# Designing a minibinder against a Bacteroides arabinofuranosidase

The target was the non-reducing end alpha-L-arabinofuranosidase of Bacteroides heparinolyticus, possibly just one domain of it.

Target sequence: MDKYDPQKRVGLLVDEWGTWWDEEPGTVRGHLYQQNSLRDAFVASLTLDVFHKYTDRISMANIAQVVNVLQSMILTNAKGMVLTPTYHVFNMYKVHQNATYLPLSLICDKVDVRGNRTVPLVSATASKDQEGTIHISLSNIDADEAQEITVEIPGSKATKASGQILTSANLTDYNSFKNPTAVIIKEFNGAKINKGVLTVKLPAKSIATIEVK

Starting binder sequence: SDFDYLLALAMQGAKAIKAAFGDDDDDESREMMREAMRDFFDVFEAFLRLQGGDDAEEFERLFDEFESH

Here is the predicted structure of the unmutated complex.
């Protein structure tokens, strides 16, 4: 049985793709069940950031189907419920629904990945709603270092930047019936806007959505 | 393991991307799907690397093998 080769490994992976394509959402969850933690919230925010870039083809409904397969966003028992970190990310990202995608260019440190490509340490997406309000979602994937970023918004007359943040001491922190608020959304005061320049200091391993108006 | 979990998430995301492009077979749609897949796997590789484990290299190999087919 030590006769595994690249073709058999690729074939096994393809079979898993097919199984997921045809399975009920809960089946994968049962196989890979674990506590929904801040790490899972990052999986959600990073996925949403990528999919939002392709919003002409990938809708919020498609994204919600991915979440149904990953893990329950809400835990319930006979007497109560617990909102997971993943639920909080989707709640923070609702502002992008029915808004116009806004491509961002920001100065940020990067990490190398395969193929001589790089990925920013802060993942970002943005939108402008019908009222002209800009929302910017940011995920600092560095577990150890805060990141300061700058975004120019040319012609903006906005004077206020406010937001929400999701973070905790450890990526493995999660919400439970005994401790339902270990990882929850809090007010974020680390963003400032001055003459069309938005400056954000984003703590390590944190996810934020910022409103600029 | 963290690798098995992230692989399952990556496969679900790839499935969602593939479903969004469906049976579209024009060159523009296929290239956009490939770009979306690459962006998606690149960000997850970065996320793995910053957690300091060995899983990022294994993830790279599996994704490269998948992309070649």
């Amino acid at each position: 049985m030590d006769k595994y080769d690249p073709q058999k490994r690729v074939g096994l992976l393809v079979d898993e793709w097919g199984t997921w394509w045809d399975e009920e959402p809960g089946t994968v969850r049962g196989h890979l069940y674990q506590q929904n933690s801040l790490r899972d919230a990052f999986v959600a925010s990073l996925t949403l950031d990528v999919f939002h870039k392709y919003t002409d083809r990938i809708s919020m409904a498609n994204i919600a189907q991915v979440v149904n397969v990953l893990q329950s966003m809400i835990l319930t028992n006979a007497k109560g419920m617990v909102l997971t970190p993943t639920y909080h990310v989707f709640n923070m990202y609702k502002v992008h629904q029915n808004a116009t995608y806004l491509p961002l260019s920001l100065i940020c440190d990067k990490v190398d990945v395969r193929g001589n490509r790089t990925v920013p340490l802060v993942s970002a997406t943005a939108s402008k709603d019908q009222e002209g309000t800009i929302h910017i979602s940011l995920s600092n994937i560095d577990a150890d270092e805060a990141q300061e970023i700058t975004v120019e918004i040319p012609g903006s007359k906005a004077t206020k930047a406010s937001g929400q943040i999701l973070t905790s001491a450890n990526l493995t922190d999660y919400n439970s019936f005994k401790n339902p608020t270990a990882v929850i959304i809090k007010e974020f005061n680390g963003a400032k806007i001055n003459k069309g320049v938005l400056t954000v200091k984003l703590p390590a391993k944190s996810i934020a959505t910022i409103e600029v108006k | 393991s963290d690798f098995d979990y992230l692989l399952a998430l990556a496969m679900q995301g790839a499935k969602a991307i593939k479903a969004a492009f469906g049976d579209d077979d024009d060159d523009e749609s296929r290239e956009m799907m490939r770009e979306a897949m690459r962006d998606f796997f690149d960000v997850f590789e970065a996320f793995l690397r910053l957690q300091g484990g060995d899983d990022a290299e294994e993830f790279e190999r599996l994704f490269d093998e998948f992309e070649s087919h």

Every structure here was computed, and every verdict on binding was derived from those models rather than measured.

## Helix 3 and the target's tryptophans

Our first candidate carried Phe63Met, in the binder's third helix. Provided this change was present, the binder's hold on the target was predicted to tighten greatly. The phenylalanine had rested against the target's Arg114, and methionine kept that contact while also reaching Trp17. The pose shifted too: binder Met11 met target Trp21, and binder Lys15 formed a salt bridge with target Asp22. Perhaps a flexible, unbranched side chain let the helices settle where a rigid ring had not. This candidate became the parent sequence, the design we built on and compared against until another surpassed it.

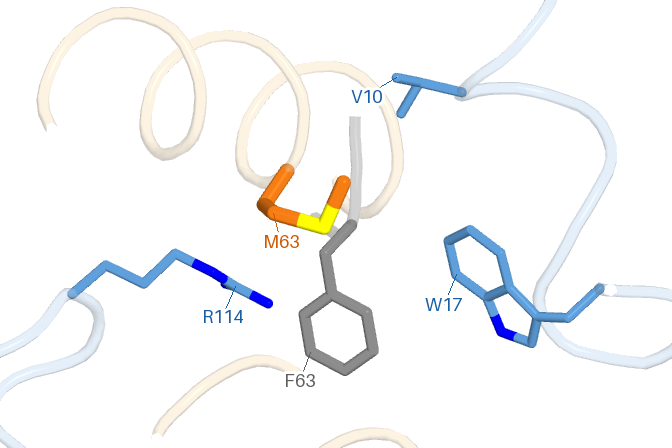
Phe63Met is shown with target Val10, Trp17 and Arg114, with the old side chain gray, the new one orange and the target's residues blue. Only one of the repeated predictions is pictured each time, with dashes for its possible hydrogen bonds; some don't hold up in repeat predictions, and the text doesn't count them.

With Asp4Glu/Met11Arg/Ser29Gly, the binder likely ranked below the parent sequence. Binder position 4 had no steady contact either way, and Gly29 only grazed the target's Arg57. The clearer difference was at position 11 in helix 1, where methionine had lain against target Trp17 and Trp21 and arginine found no lasting partner. The bridge from binder Lys15 to target Asp22 also disappeared. Losing that hydrophobic contact was a plausible cause, although three changes came together.

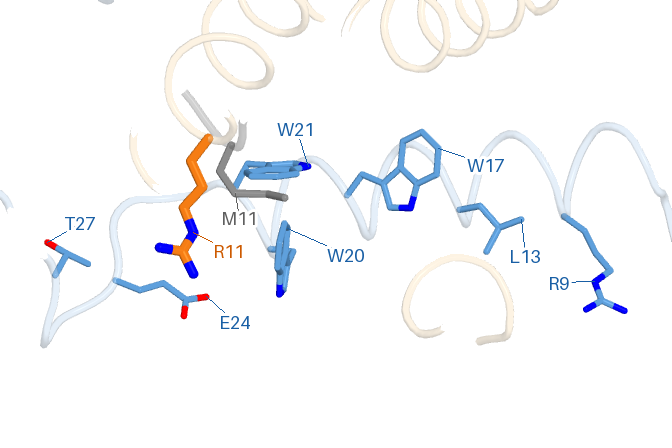
Met11Arg is shown with target residues including Leu13, Trp17, Trp20 and Trp21.

The complex with the binder bearing Gln12Phe was predicted to be looser than with the parent sequence. In helix 1, the glutamine had merely brushed target Leu32, Val69, Leu70 and Gln71, whereas the new ring pressed against Trp20, Trp21 and Leu70. That sounded attractive, but the pose moved, and the binder lost the contacts of Met11 with target Trp21, Lys15 with target Asp22 and Ala16 with target Val66. The bulky ring apparently won its place at its neighbours' expense.

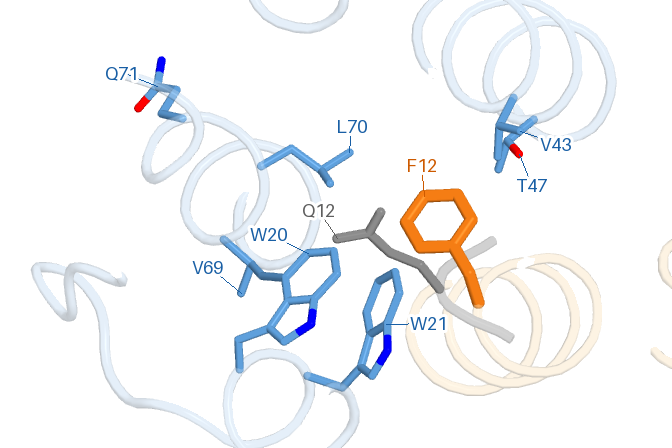
Gln12Phe is shown with target residues including Trp20, Trp21, Val69 and Leu70.

Provided Leu62Asp was present, the binder's hold was expected to loosen sharply. Neither side chain at this helix 3 position touched the target steadily, so direct contacts did not explain the result. Still, the pose shifted, separating binder Phe66 from target Leu13 and binder Glu35 from target Tyr54. Aspartate is charged and a poor helix former, and it may have unsettled the helix that presented Phe66.

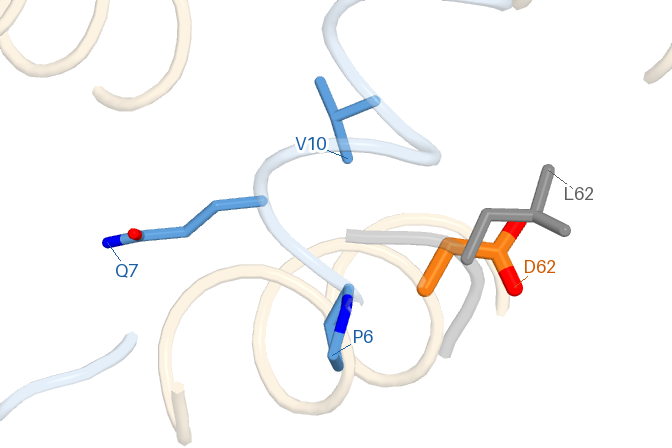
Leu62Asp is shown with target Pro6, Gln7 and Val10.

## The edge of helix 1 and the binder's phenylalanines

With Asp4Arg/Leu7Glu/Ala14Arg, the binder likely ranked alongside the parent sequence. None of these helix 1 positions had a steady partner on the target, before or after. The pose adjusted, with gains such as binder Phe44 against target Val43 and losses such as binder Met11 against target Trp17. These presumably balanced out, and we kept the parent sequence.

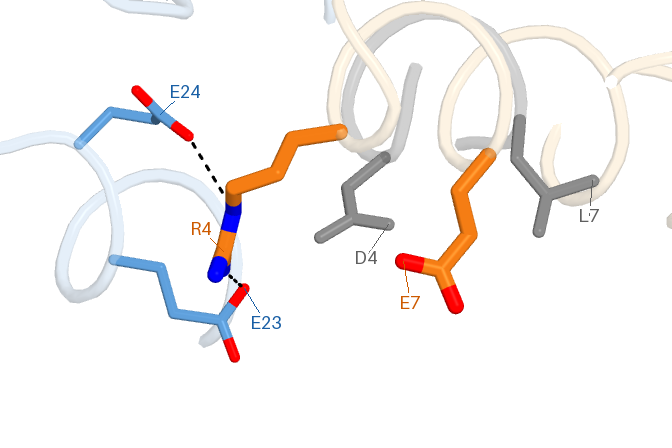
Leu7Glu and Asp4Arg are shown with target Glu23 and Glu24, with the old binder laid onto the new pose.

The modelled complex with the binder bearing Leu9Lys/Arg49Phe/Phe66Leu was much looser than with the parent sequence. In helix 1, Lys9 retained leucine's contact with target Val43 and even added a salt bridge to Asp40. In helix 2, however, Phe49 traded arginine's hydrogen bond to the backbone of target Asp112 for contact with Val111. And in helix 3, where Phe66 had covered target Val10, Leu13, Val14 and Trp17, the smaller leucine reached only Leu13 and Trp17. We could not single out one change, but the new salt bridge evidently did not compensate.

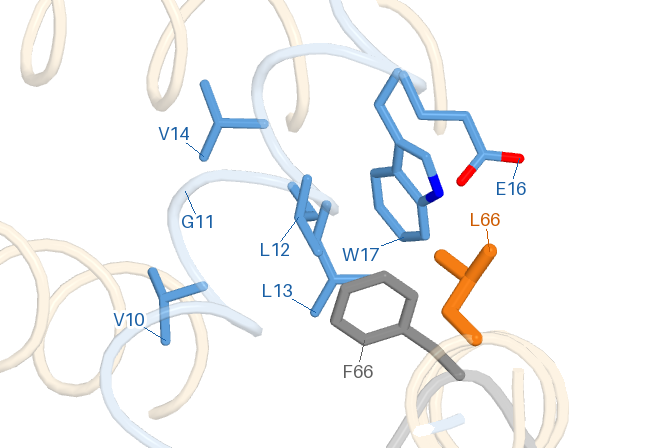
Phe66Leu is shown with target residues including Val10, Leu13, Val14 and Trp17.

Provided Phe41Tyr was present, the predicted hold loosened. This helix 2 ring went from skimming the target's Trp17 to skimming its Val14, which explained little. Tyrosine's hydroxyl may have been unwelcome among nonpolar neighbours, and it gained no hydrogen bond to the target in return.

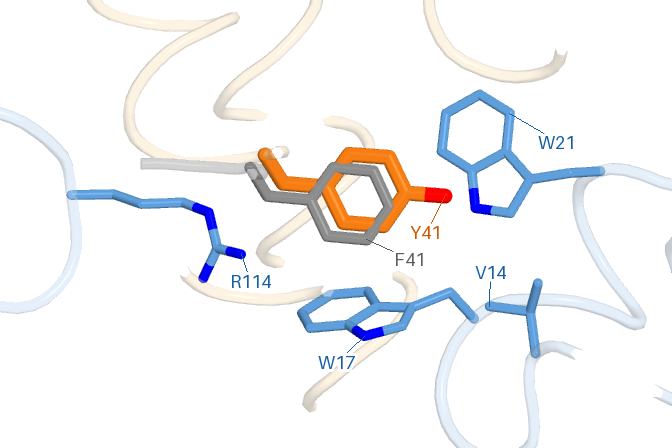
Phe41Tyr is shown with target Val14, Trp17, Trp21 and Arg114.

With Phe66Pro, the binder likely ranked below the parent sequence. Here position 66 changed on its own. Proline gave up the whole target patch of Val10, Leu13, Val14 and Trp17 and touched Tyr4 instead, while binder Glu67 next door lost its salt bridge to target Arg114. Proline also lacks the backbone hydrogen a helix needs. Together with the leucine variant, this suggested that the patch preferred a broad hydrophobic side chain on an intact helix.

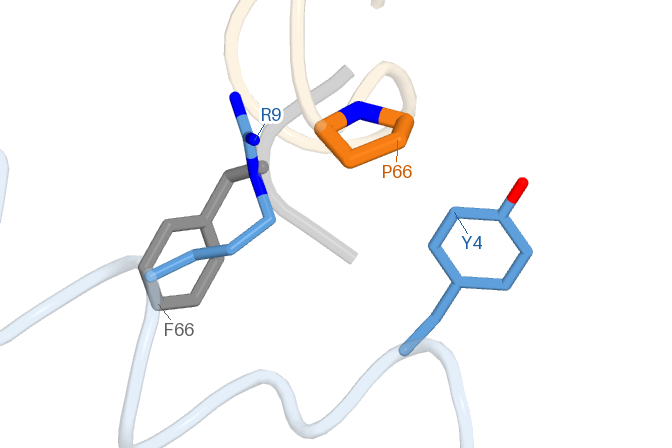
Phe66Pro is shown with target Tyr4 and Arg9, with the old binder laid onto the new pose.

## The target's arginine-rich strands and central helices

The complex with the binder bearing Leu6Val/Glu45Arg/Glu60Leu was likely looser than with the parent sequence. In helix 1, Val6 kept the contact with target Arg39 and added Val43. The other changes removed acids facing the target's Arg114. Glu45, in helix 2, had hydrogen-bonded to that residue's backbone; arginine lost the bond and brought positive charge close to both Arg114 and Arg117. Leu60, in helix 3, no longer reached Arg114, and the pose shifted. Charge repulsion was a reasonable suspect, though it was not tested alone.

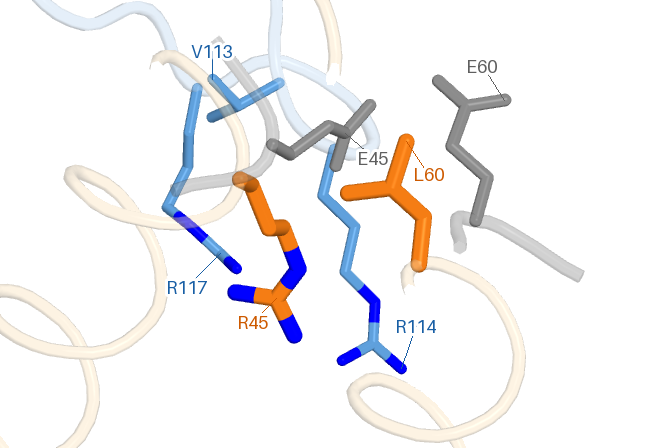
Glu45Arg and Glu60Leu are shown with target Val113, Arg114 and Arg117.

Provided Met11Arg/Lys15Glu/Ala20Leu was present, the binder's hold was predicted to loosen greatly. All three changes lay along helix 1. Arg11 again abandoned the target's Trp17 and Trp21. Lys15 had lain against target Gly18 and Trp21 and paired with Asp22, whereas glutamate, with the same charge as that aspartate, engaged none of them. Leu20 kept target Ile58 but lost alanine's contact with Phe51 and its backbone hydrogen bond to Asn62. The pose moved, probably because so much of the helix had let go.

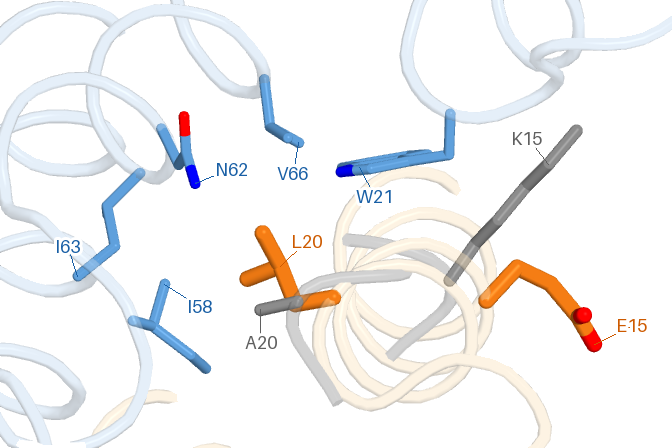
Ala20Leu and Lys15Glu are shown with target Trp21, Ile58, Asn62, Ile63 and Val66, with the old binder laid onto the new pose.

With Phe44Leu, the binder likely ranked below the parent sequence. This helix 2 phenylalanine had only just reached the target's Val43, and leucine made no steady contact. Yet the pose shifted, and the binder lost the contacts of Leu6 with target Arg39, Met11 with target Trp21 and Lys15 with target Asp22. Since all of those belonged to helix 1, the ring may have been helping to hold that helix in place.

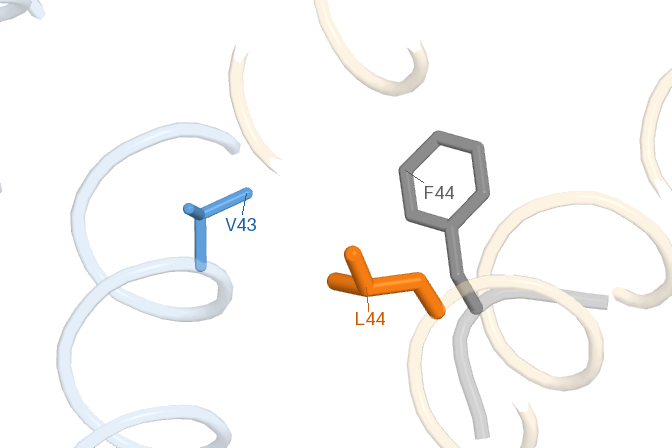
Phe44Leu is shown with target Val43.

## The ends of helix 1 and the patches around Arg39 and Arg114

The complex with the binder bearing Asp2Glu/Tyr5His/Ala20Gln was predicted to be tighter than with the parent sequence. At the start of helix 1, Asp2 had by now only a glancing contact with the target's Arg39, and the longer glutamate formed a salt bridge with it. His5 preserved tyrosine's hydrogen bond to target Asp40 and its contact with Leu32, and leaned on Gln34 and Asp40 in place of Arg39. At the far end, Gln20 kept target Phe51 but gave up Ile58 and the backbone bond to Asn62. Better-fitting polar contacts may have explained the gain, though the credit belonged to the set. All three changes entered the parent sequence.

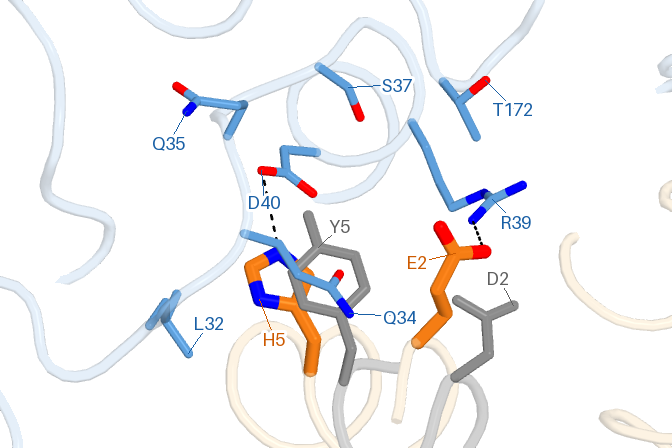
Tyr5His and Asp2Glu are shown with target residues including Leu32, Gln34, Arg39 and Asp40.

Provided Met33Tyr/Glu45Gln/Glu67Tyr was present, the expected hold loosened sharply. Binder position 33, in helix 2, simply exchanged a faint contact with target Gln7 for one with Val14. Gln45 kept glutamate's contacts with target Val113 and Arg114, including the backbone hydrogen bond, but not its charge. Tyr67, in helix 3, lost the salt bridge to Arg114. So a second candidate that stripped acids from this positive patch had fared poorly, suggesting that charge mattered there as well as shape.

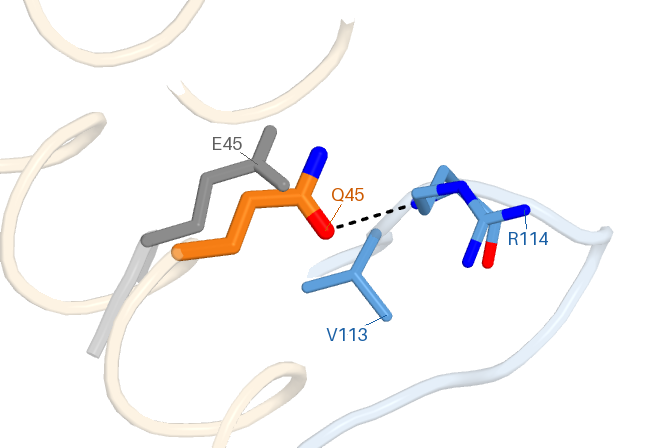
Glu45Gln is shown with target Val113 and Arg114.

With Glu2His/Leu9Tyr/Gln51Glu, the binder likely ranked far below the parent sequence. His2 touched the target's Arg39 without the salt bridge, while Glu51, in helix 2, turned a hydrogen bond to that arginine into a salt bridge but lost target Leu171. Leu9 had nestled among target Leu32, Asp40 and Val43. Tyrosine kept only Val43 of these, reaching on to Val66, Leu70 and Thr47, with which it formed a hydrogen bond. The pose shifted, and binder His5 and Leu6 lost target Leu32 and Arg39, respectively. The large ring may have displaced helix 1, but the accompanying changes left that uncertain.

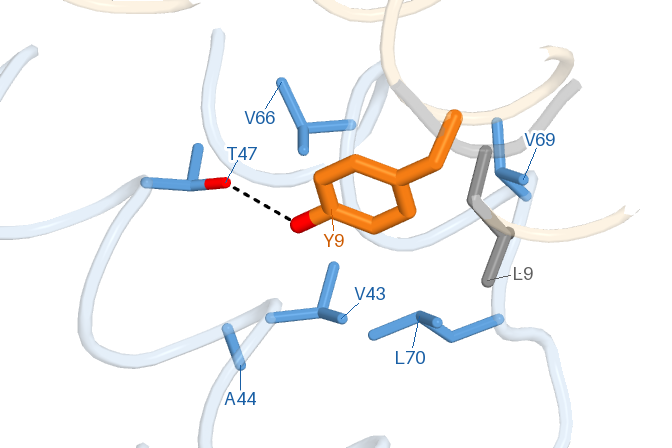
Leu9Tyr is shown with target residues including Val43, Thr47, Val66 and Leu70, with the old binder laid onto the new pose.

## Around the target's Val43, Phe51 and Trp17

The modelled complex with the binder bearing Phe44Met was much looser than with the parent sequence. Methionine actually made firmer contact with the target's Val43, so the local picture did not explain the drop. Farther away, backbone hydrogen bonds vanished between binder Leu50 and target Ala143, and between binder His69 and target Arg9. With both leucine and methionine falling short, we inferred that the ring at position 44 supported the binder's own shape.

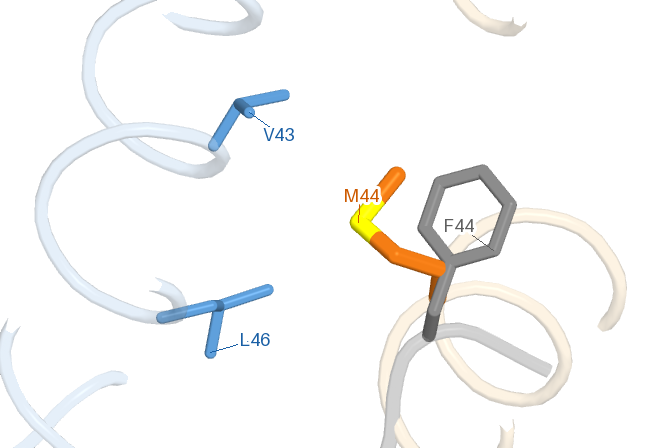
Phe44Met is shown with target Val43 and Leu46.

Provided Ala19Asn/Gln20Ala/Asp64Pro was present, the binder's hold was predicted to loosen. Near the end of helix 1, Asn19 stayed on the fringe of the interface, and the restored Ala20 regained target Ile58 and the backbone bond to Asn62. But Pro64 removed a salt bridge to target Arg114 and put a helix breaker inside helix 3. The pose shifted, and binder Leu7, Ala8 and Met11 came away from the target's tryptophans. Proline was a plausible cause, though we could not separate it from the other changes.

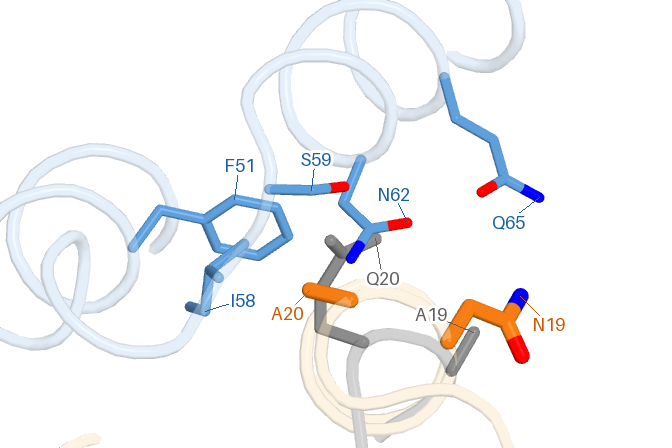
Gln20Ala and Ala19Asn are shown with target Phe51, Ile58, Ser59, Asn62 and Gln65.

With Met11Arg/Lys15Glu/His69Ser, the binder likely ranked far below the parent sequence. Arg11 lost methionine's contacts with target Val14 and Trp17, Glu15 lost the salt bridge to target Asp22, and Ser69, at the binder's tail, lost the backbone hydrogen bond to target Arg9. Binder Leu7, Ala8 and Ala14 also parted from the target. Every candidate containing Met11Arg had fallen back, and those that added Lys15Glu fell furthest, although neither change was ever tried alone.

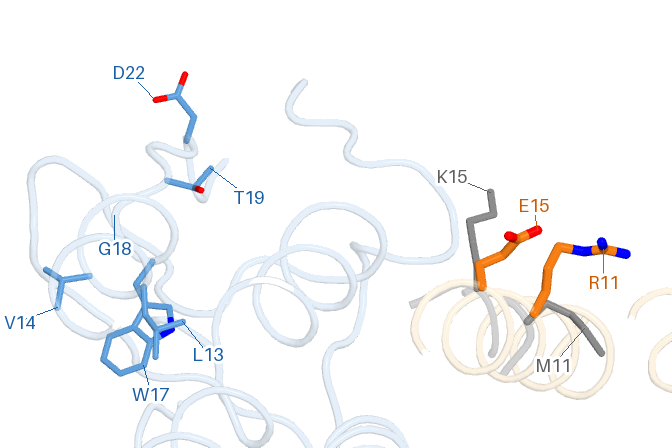
Met11Arg and Lys15Glu are shown with target residues including Val14, Trp17, Gly18 and Asp22.

## What this target wants from a binder

The best design overall carried Asp2Glu/Tyr5His/Ala20Gln/Phe63Met. It was predicted to bind far better than the starting binder, with a confidently modelled interface.

Final binder sequence: SEFDHLLALAMQGAKAIKAQFGDDDDDESREMMREAMRDFFDVFEAFLRLQGGDDAEEFERLMDEFESH

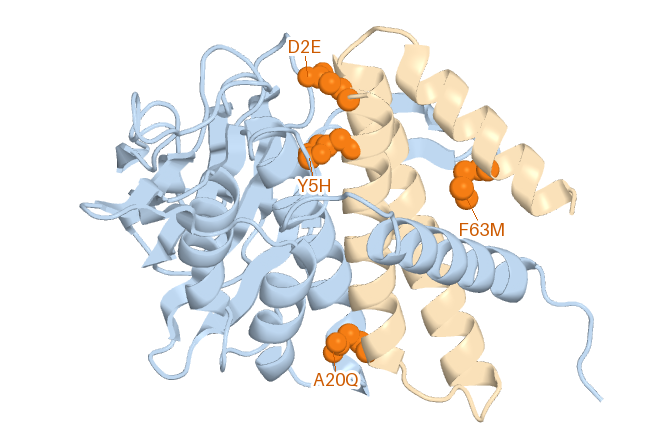
The whole final complex is shown with the target pale blue, the binder pale orange and the side chains that differ from the start as orange spheres.

The predictions favored hydrophobic cover for the target's stretch from Val10 to Trp21, supplied by the binder's Met11, Met63 and Phe66, with Phe41 alongside. Methionine in place of phenylalanine at position 63 was the only gain traced to a single change. In helix 2, binder Phe40, Val43, Phe47 and Leu50 covered a second nonpolar surface, including target Leu46, Val50, Val119 and Ile141, though none of them was varied.

Around that core, the predictions favored complementary charge: acids at binder positions 45, 60, 64 and 67 facing target Arg114, glutamate at position 2 for target Arg39, and lysine at position 15 for target Asp22. They also favored a hydrogen-bonding side chain at binder position 5 for target Asp40. Most of this evidence came from combined changes.

The predictions argued against reversing or removing those charges, putting proline in helix 3, and crowding binder position 12, and possibly 9, with a large ring. They also favored keeping the binder's Phe41, Phe44 and Leu62, which had little or no target contact when they were changed, yet could not be replaced in these candidates without a predicted loss of binding.